# Recognizing the loops of a putative CoA-binding protein with a helical minibinder

A surface made mostly of loops poses an awkward chemical problem. This site, on a putative CoA-binding protein from Actinomycetota, mixes small nonpolar patches of proline and alanine with threonines, asparagines, charged arginines and exposed backbone. A binder has to cover the nonpolar patches while compensating the polar groups for the water they lose. Structures and binding effects alike are computed here, not measured.

Target sequence: MDIAQIVRDTKTIAVVGASANPARPSNEVYRYLRATGDYTLYPVNPTITELDGDQAYASLADLPVVPDLVDVFRRTEELPGVLAEVLALPTRPKTLWLQEGLIDEAVAAEARAAGMSVVMDRCLKVEHARLR

Starting design, a minibinder of 94 residues: MSEEEKKDLKALKEFAEGFRKGARELLKKGASVEEAFDLEDEMIYSPLVKDLMKKYKDKPDVPAAMLKILEEASKEFEEIIAEIKRQEEERKKQ

Predicted complex (target, then binder):
């Protein structure tokens, strides 16, 4: 599935590594996606209770739904653990999205073998803005 | 609050204070914004935070106290990161 199709078809997004700090890229992307009105957003960070009025969750396991897309802002060495959490969900998300600077071919291969689309080293905000 | 709960909260406070001191040192030595993000993430996603949140998930007053400790630490990180960023931008103008 290509990037344009993913951006258009996605309805629910978990933002893993969400942050209330406006200096963080995850905050900038979160605010952009929220402002589009295109998505239901689930911030994931164990030390916050909400972000921009949306309830935050300590882990992917705590989410009220399995999200269509998991948007990841965690460091490269953390990615295997993030994938393990994703694969432990009751059903599979459609897309694993690794933000800019995040490349892990082994994680990508494992996610694809589980039936997910994988995007690496791309900003969801930038790709969404290209289609507007 | 039980003695075990008090001991765990004290340990978390000391743990978070260590990271706050680390953030102040990063500022003093002119570290990057990215180094400060990494240090804060080490605190946020630490085994200690994860284990204590799990241990007390059914006792709402203990998780609230833990979140207050972590929120105060993250607020200091936010202030320090803003200052690091300001100093980086001043260097670019020179």
């Amino acid at each position: 599935m290509d990037i344009a199709q993913i951006v258009r078809d996605t309805k629910t997004i978990a933002v893993v590594g969400a942050s209330a700090n406006p200096a963080r890229p995850s905050n900038e992307v979160y605010r952009y996606l929220r402002a589009t009105g295109d998505y239901t957003l689930y911030p994931v960070n164990p030390t916050i209770t909400e972000l921009d009025g949306d309830q935050a969750y300590a882990s992917l396991a705590d989410l009220p739904v399995v999200p269509d897309l998991v948007d990841v802002f965690r460091r490269t060495e953390e990615l295997p653990g993030v994938l393990a959490e994703v694969l432990a969900l009751p059903t599979r998300p459609k897309t694993l999205w690794l933000q800019e600077g995040l490349i892990d071919e082994a994680v990508a291969a494992e996610a694809r073998a589980a039936g997910m689309s994988v995007v690496m080293d791309r900003c969801l905000k930038v790709e969404h803005a290209r289609l507007r | 609050m039980s003695e075990e709960e008090k001991k765990d909260l004290k340990a978390l406070k000391e743990f978070a204070e260590g990271f706050r001191k680390g953030a102040r040192e990063l500022l003093k030595k002119g570290a990057s914004v990215e180094e400060a993000f990494d240090l804060e993430d080490e605190m946020i996603y630490s085994p200690l935070v994860k284990d204590l949140m799990k241990k007390y998930k059914d006792k709402p007053d203990v998780p609230a106290a833990m979140l207050k400790i972590l929120e105060e630490a993250s607020k200091e990180f936010e202030e320090i990161i803003a200052e690091i960023k300001r100093q980086e931008e001043e260097r670019k103008k020179q």

The binder meets the target mainly through its second and fourth helices. On helix 2, Phe37 lies against the target's Ala23 and Arg24, while Glu40 and Asp41 form salt bridges with that arginine. Binder Ile44 covers target Pro46 and Thr47, and binder Tyr45 covers target Pro46 and Arg74. On helix 4, Leu67 and Leu70 touch the target's Thr47, and Glu78 rests on its Asn21.

Each trial makes substitutions in the binder and is compared with the best design so far.

## Trial 1: D38E and L70F

With D38E on helix 2 and L70F on helix 4, the design ranks better than the start. Glu38 only grazes target Arg75, as the aspartate did. Phe70 keeps the leucine's contact with target Thr47, and binder Leu67 now reaches target Thr49. The broader ring may cover the threonine more fully, though the effects of the two substitutions cannot be separated. Both are carried forward.

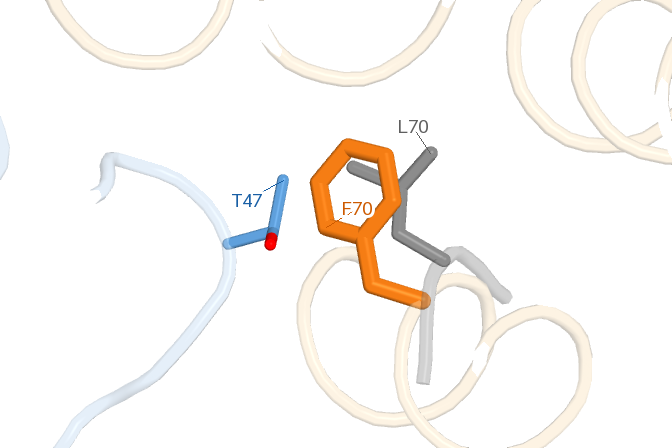
L70F beside target Thr47, with the old side chain in gray, the new one in orange and the target's residues in blue. These views use one predicted model apiece and draw its polar contacts as dashes; a bond that most other predictions lack is treated as absent in the text.

## Trial 2: F37D, E38N and E40Y

Computed binding goes down sharply when helix 2 receives F37D, E38N and E40Y. No reliable bound arrangement emerges, so the new contacts are unknown. The substitutions remove the ring that lay on target Ala23 and Arg24, a salt bridge to Arg24, and an acid near target Arg75. Any of these losses could contribute, and all three substitutions are dropped.

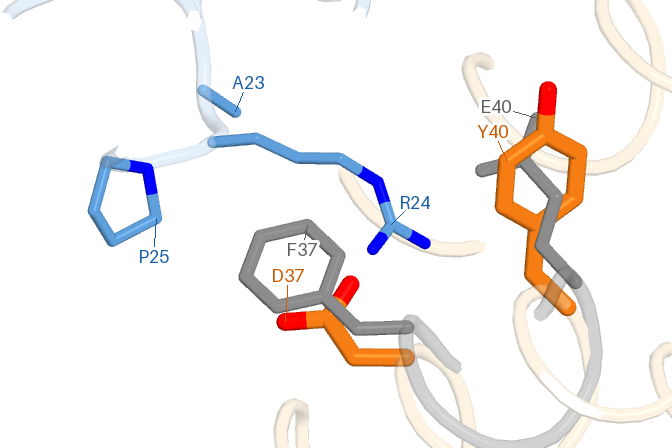
F37D and E40Y with target Ala23, Arg24 and Pro25.

## Trial 3: F37H, Y45L and M53A

The combination of F37H, Y45L and M53A ranks far worse, and again the binder cannot be placed with confidence. On helix 2, a smaller, more polar ring replaces Phe37, and leucine replaces the tyrosine that covered target Pro46 and Arg74. Met53, on helix 3, had only brushed Pro46. Changing both aromatic residues plausibly costs too much contact surface, but no single substitution can be blamed.

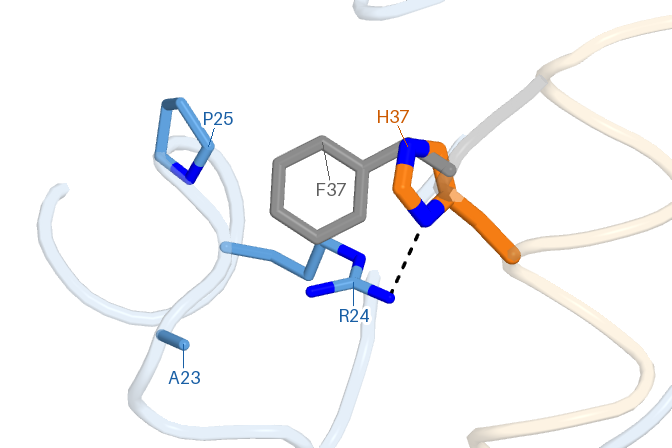
F37H with target Ala23, Arg24 and Pro25.

## Trial 4: F37I

On its own, F37I ranks lower. Isoleucine still touches target Arg24, but it loses both the contact with target Ala23 and the hydrogen bond from the binder's backbone to Arg24. Being hydrophobic is evidently not enough here. A flat ring probably spans the alanine and arginine in a way that a shorter, branched side chain cannot, so Phe37 stays.

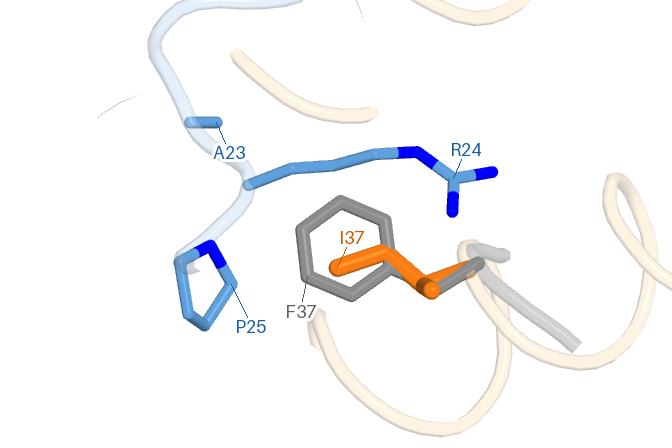
F37I with target Ala23, Arg24 and Pro25.

## Trial 5: I81M

I81M, on helix 4, ranks worse. Ile81 lies just within reach of target Asn21 and Ala23, whereas methionine settles against Ala23. Elsewhere, binder Phe37 gains contact with target Pro25, binder Glu40 hydrogen-bonds to target Asn21, and binder Glu78 touches target Pro22. These gains do not explain the lower rank, and isoleucine is retained.

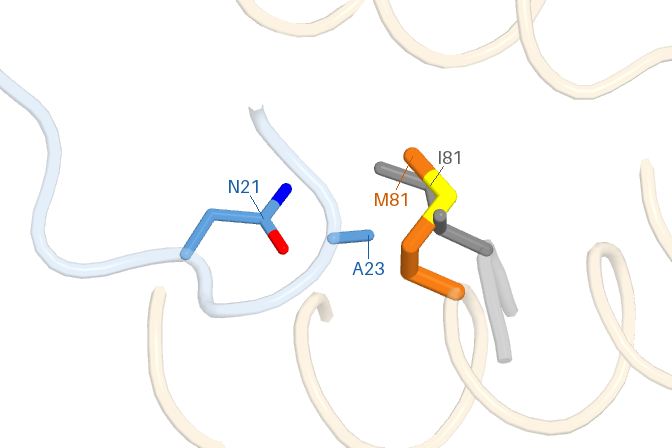
I81M with target Asn21 and Ala23.

## Trial 6: I44L

Exchanging isomers on helix 2, I44L, sends computed binding steeply down. Isoleucine contacts both Pro46 and Thr47 of the target, while leucine keeps only Thr47. The two side chains are equal in size and similarly hydrophobic, which points to shape. Isoleucine's branch close to the backbone may be what meets the proline ring.

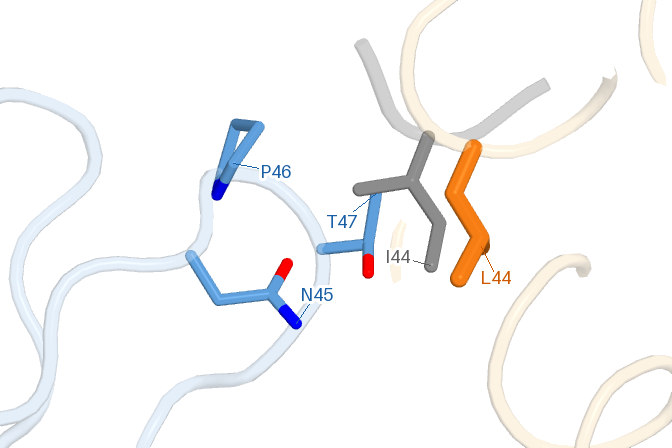
I44L with target Asn45, Pro46 and Thr47.

## Trial 7: I44Q

With I44Q at the same position, the design ranks lower. Glutamine hydrogen-bonds to target Asn45 and Thr47 and still lies against Thr47, and binder Glu78 picks up target Pro22. Like leucine, however, glutamine leaves Pro46. The new polar bonds may repay part of that loss, but apparently not all of it, and Ile44 remains.

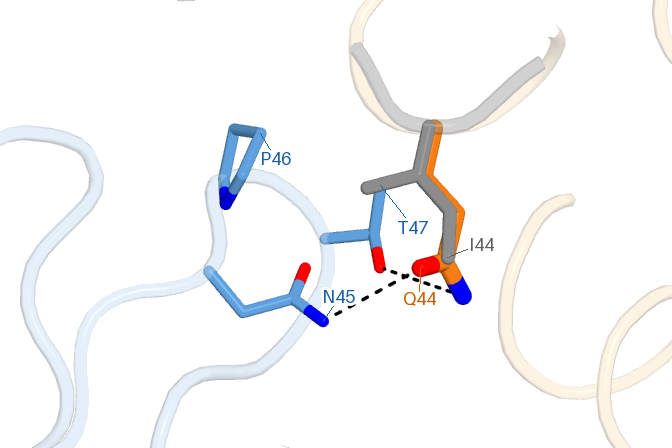
I44Q with target Asn45, Pro46 and Thr47.

## Trial 8: Y45H and K85R

Together, Y45H on helix 2 and K85R on helix 4 rank much worse. His45 retains the tyrosine's contacts with target Pro46 and Arg74 and adds a hydrogen bond to that arginine. Where Lys85 only skimmed target Ala23, Arg85 lies against it and hydrogen-bonds to its backbone. The contacts alone do not account for the drop. A smaller ring, or the cost of stripping water from polar groups, might be responsible, but neither substitution is isolated.

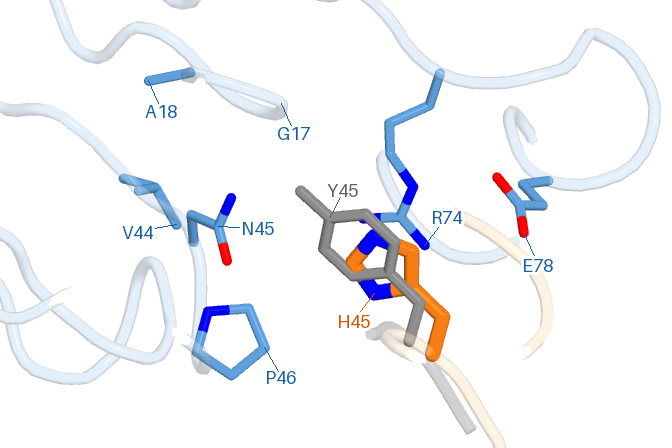
Y45H with the surrounding target residues, including Asn45, Pro46 and Arg74.

## Trial 9: S74N

Computed binding goes up with S74N, on helix 4. The serine makes no lasting contact with the target. Asparagine hydrogen-bonds to both the backbone and the side chain of target Thr47, and binder Glu78 gains contact with target Pro22. An amide reaches farther than a serine hydroxyl and can donate and accept at once, which probably suits this exposed loop. No existing contact is given up, and S74N joins the best design so far.

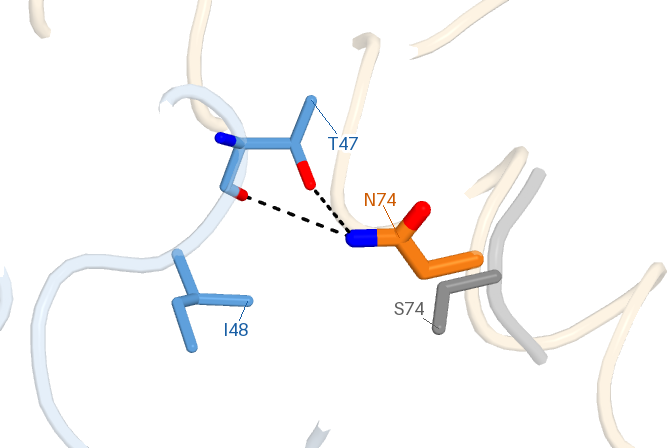
S74N with target Thr47 and Ile48.

## Trial 10: K50L and I81M

Pairing K50L on helix 3 with I81M ranks far lower. Leu50 reaches target Pro46, with which the lysine has no stable contact, and Met81 again rests on target Ala23. Binder Glu40 and Leu67 gain contacts with target Asn21 and Ile48, respectively. Meanwhile, binder Asn74 loses its bond to the side chain of target Thr47, and binder Glu78 leaves Asn21. The added nonpolar contacts may come at the expense of helix 4's fit.

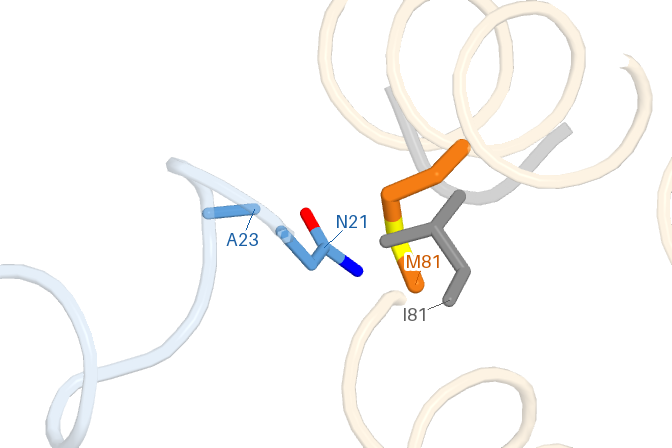
I81M with target Asn21 and Ala23.

## Trial 11: K28A and F37A

The design with K28A and F37A ranks worse. Position 28, on helix 1, has no persistent target contact with either side chain. Ala37 still touches target Arg24 but, like isoleucine, gives up target Ala23 and the backbone hydrogen bond to the arginine. The missing ring is the likelier cause, although an indirect effect of K28A is possible.

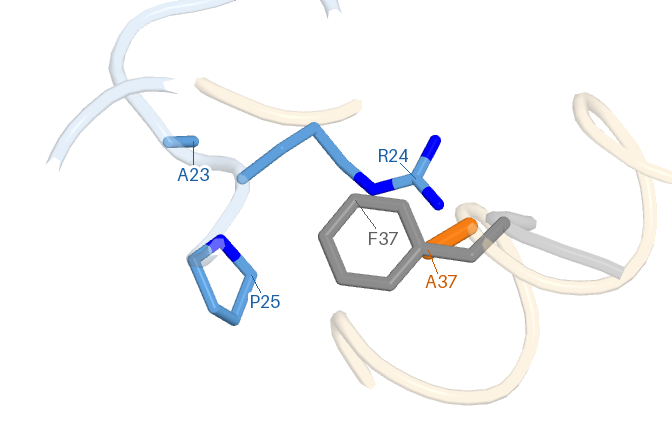
F37A with target Ala23, Arg24 and Pro25.

## Trial 12: I81M

Made alone in the design that carries Asn74, I81M lowers computed binding greatly. Methionine once more lies on target Ala23, and binder Phe37, Glu40 and Leu67 gain contacts with target Pro25, Asn21 and Ile48, respectively. Binder Glu78 loses Asn21. Since methionine fares poorly with or without Asn74, its greater length or flexibility may unsettle this edge of the interface, though the contacts give no clear reason.

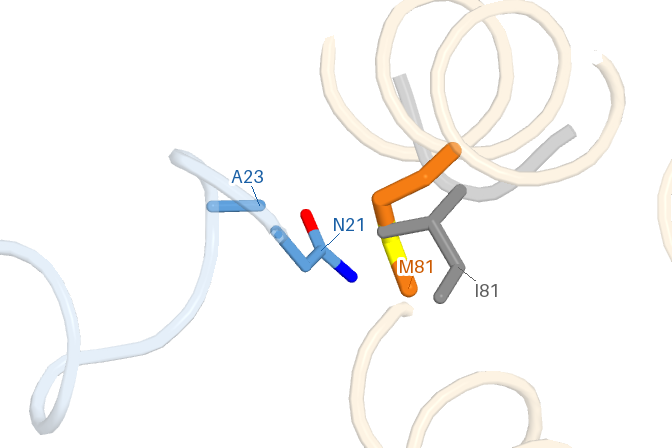
I81M with target Asn21 and Ala23.

## Trial 13: F37A, K50L and Q87M

F37A, K50L and Q87M together rank far worse. Ala37 keeps only its contact with target Arg24, Leu50 touches target Pro46, and position 87 on helix 4 stays clear of the target. Whatever the leucine offers at the proline, it does not rescue a design lacking Phe37. How the large drop divides among the substitutions is unknown.

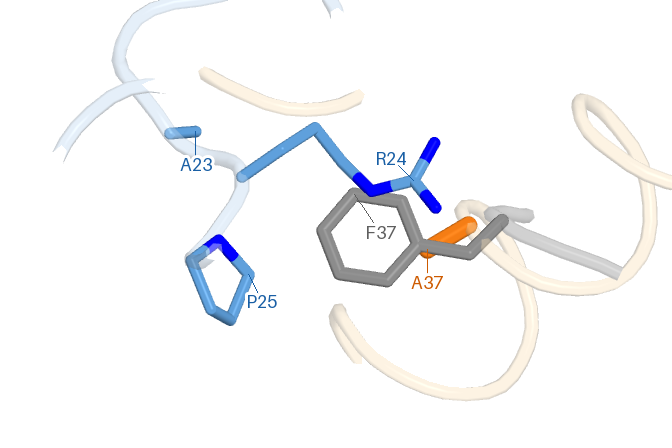
F37A with target Ala23, Arg24 and Pro25.

## Trial 14: R20M, E42K and L67Q

With R20M, E42K and L67Q, the design ranks higher. Positions 20 and 42, on helices 1 and 2, have no sustained target contact before or after. On helix 4, Gln67 lies against target Thr49 as the leucine did, and binder Asp41 gains a salt bridge to target Arg75. Glutamine may suit a partly exposed threonine, and the added charge pair may help, but no one substitution can take the credit. All three are carried forward.

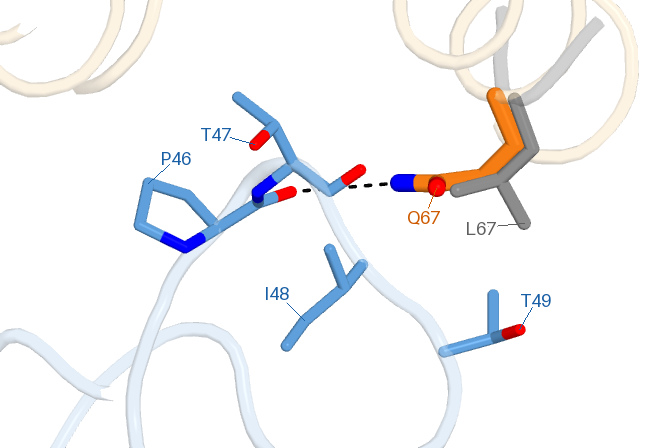
L67Q with target Pro46, Thr47, Ile48 and Thr49.

## Trial 15: E40D and I44R

Computed binding goes down heavily with E40D and I44R on helix 2. The shorter Asp40 preserves the salt bridge to target Arg24. Arg44 touches and hydrogen-bonds to target Thr47 but abandons Pro46, as leucine and glutamine did. Binder Asn74 trades its bonds with Thr47 for one with target Asn21, and binder Phe37 loses its backbone bond to Arg24. A new bond from binder Gln67 to target Thr49 does not compensate. The bulky arginine may disrupt the fit, though E40D could share responsibility.

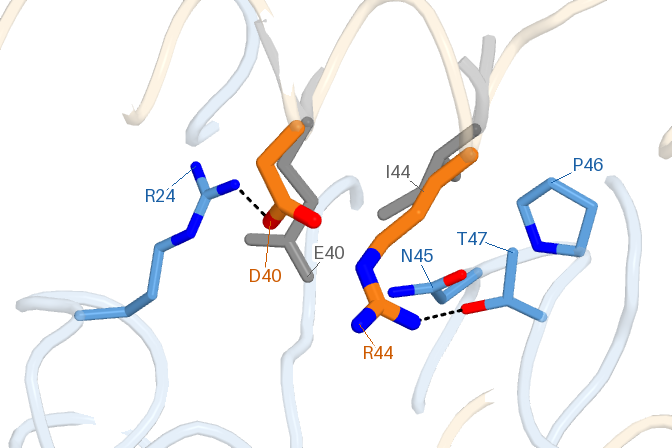
I44R and E40D with target Arg24, Asn45, Pro46 and Thr47.

## Trial 16: F37A

F37A by itself ranks lower. Alanine remains against target Arg24 without the phenylalanine's contact with Ala23 or its backbone hydrogen bond, and binder Asp41 loses its salt bridge to target Arg75. Removing the ring is therefore enough to weaken predicted binding. Because alanine has the same backbone groups, the lost hydrogen bond suggests that the ring helps position helix 2 against the arginine.

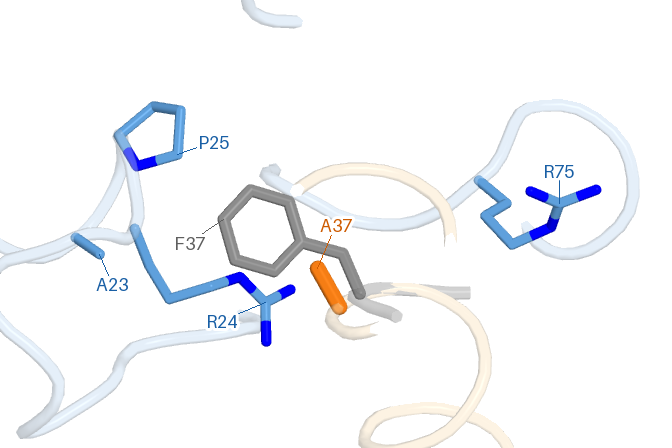
F37A with target Ala23, Arg24, Pro25 and Arg75.

## Trial 17: K50L and A73V

Combining K50L with A73V gives a design that ranks worse. Leu50 only brushes target Pro46, and position 73 on helix 4 does not engage the target as either residue. Binder Phe37 gains target Asn21, but binder Glu78 loses it, and binder Asn74 loses its bond to the side chain of target Thr47. These losses echo trial 10, which also contains K50L.

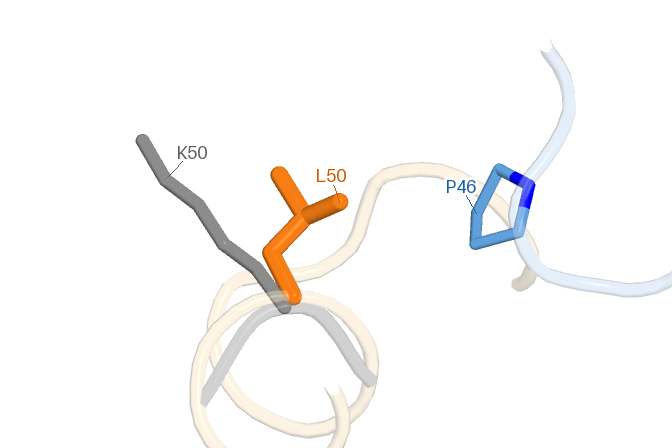
K50L beside target Pro46.

## Trial 18: K50L

When K50L is the only substitution, computed binding goes down. Leucine lies on target Pro46, and binder Phe37 again reaches target Asn21. Binder Asn74 loses its bond to the Thr47 side chain, binder Glu78 leaves Asn21, and binder Asp41 parts from target Arg75. The leucine may shift the binder enough to strain these contacts. That can be only part of the explanation, since trial 13 includes K50L without such losses.

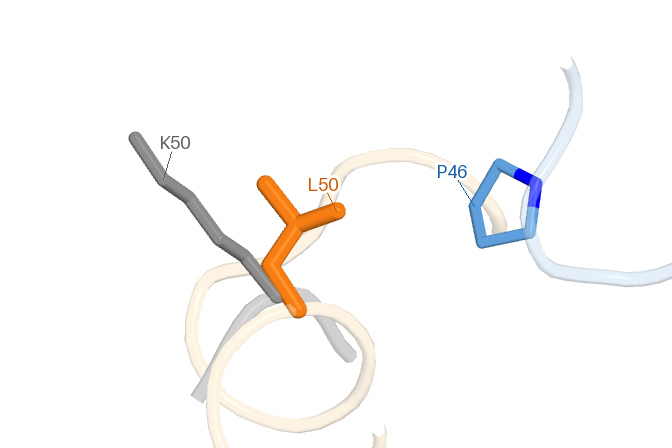
K50L beside target Pro46.

## Trial 19: K29R and F37A

K29R with F37A ranks lower. Neither lysine nor arginine at position 29, on helix 1, holds a contact with the target. Ala37 again loses target Ala23 and the backbone bond to Arg24, and binder Asp41 loses target Arg75. The pattern matches F37A alone, with no sign that K29R offsets it. Neither substitution is kept.

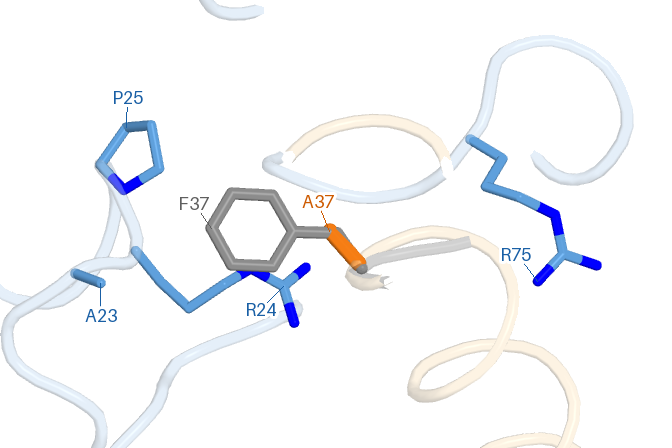
F37A with target Ala23, Arg24, Pro25 and Arg75.

## The resulting design

The best design overall comes from trial 14 and carries R20M, D38E, E42K, L67Q, L70F and S74N. It ranks far better than the start, and its interface is predicted with confidence.

Final sequence: MSEEEKKDLKALKEFAEGFMKGARELLKKGASVEEAFELEDKMIYSPLVKDLMKKYKDKPDVPAAMQKIFEEANKEFEEIIAEIKRQEEERKKQ

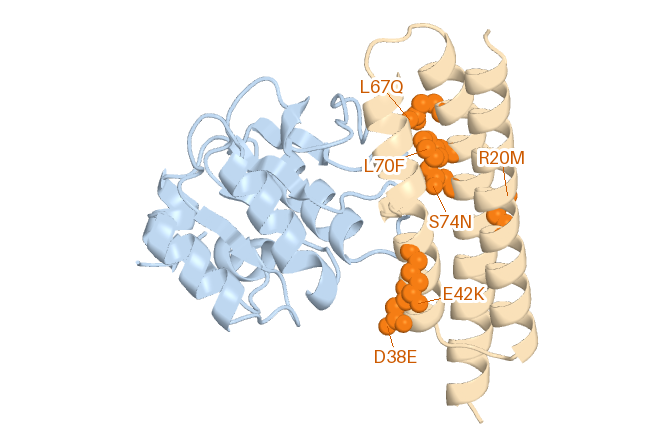
The whole final complex, with the target in pale blue, the binder in pale orange and the side chains that differ from the start as orange spheres.

## What this target wants from a binder

The predictions favor closely fitting nonpolar side chains on helix 2. Binder position 37 does best with phenylalanine across target Ala23 and Arg24, and position 44 with isoleucine across target Pro46 and Thr47. Tyr45, covering target Pro46 and Arg74, also seems worth keeping, although it is never changed alone. Val49, on helix 3, adds to the cover of the proline.

Acidic residues meet the target's arginines in the favored design. Binder Glu40 and Asp41 pair with Arg24, while Glu34 and Asp41 pair with Arg75, against which Glu38 also rests. On helix 4, the predictions favor asparagine at position 74, hydrogen-bonded to target Thr47, and this is the only gain traced to a single substitution. Binder Phe70 on Thr47 and Gln67 on target Thr49 belong to favorable combinations, and binder Glu78 stays against target Asn21.

The predictions disfavor giving up the ring at binder position 37, any substitution at 44 that leaves target Pro46, leucine at 50 and methionine at 81. Several of these add contacts and still rank lower, so a new contact is best judged together with what it displaces.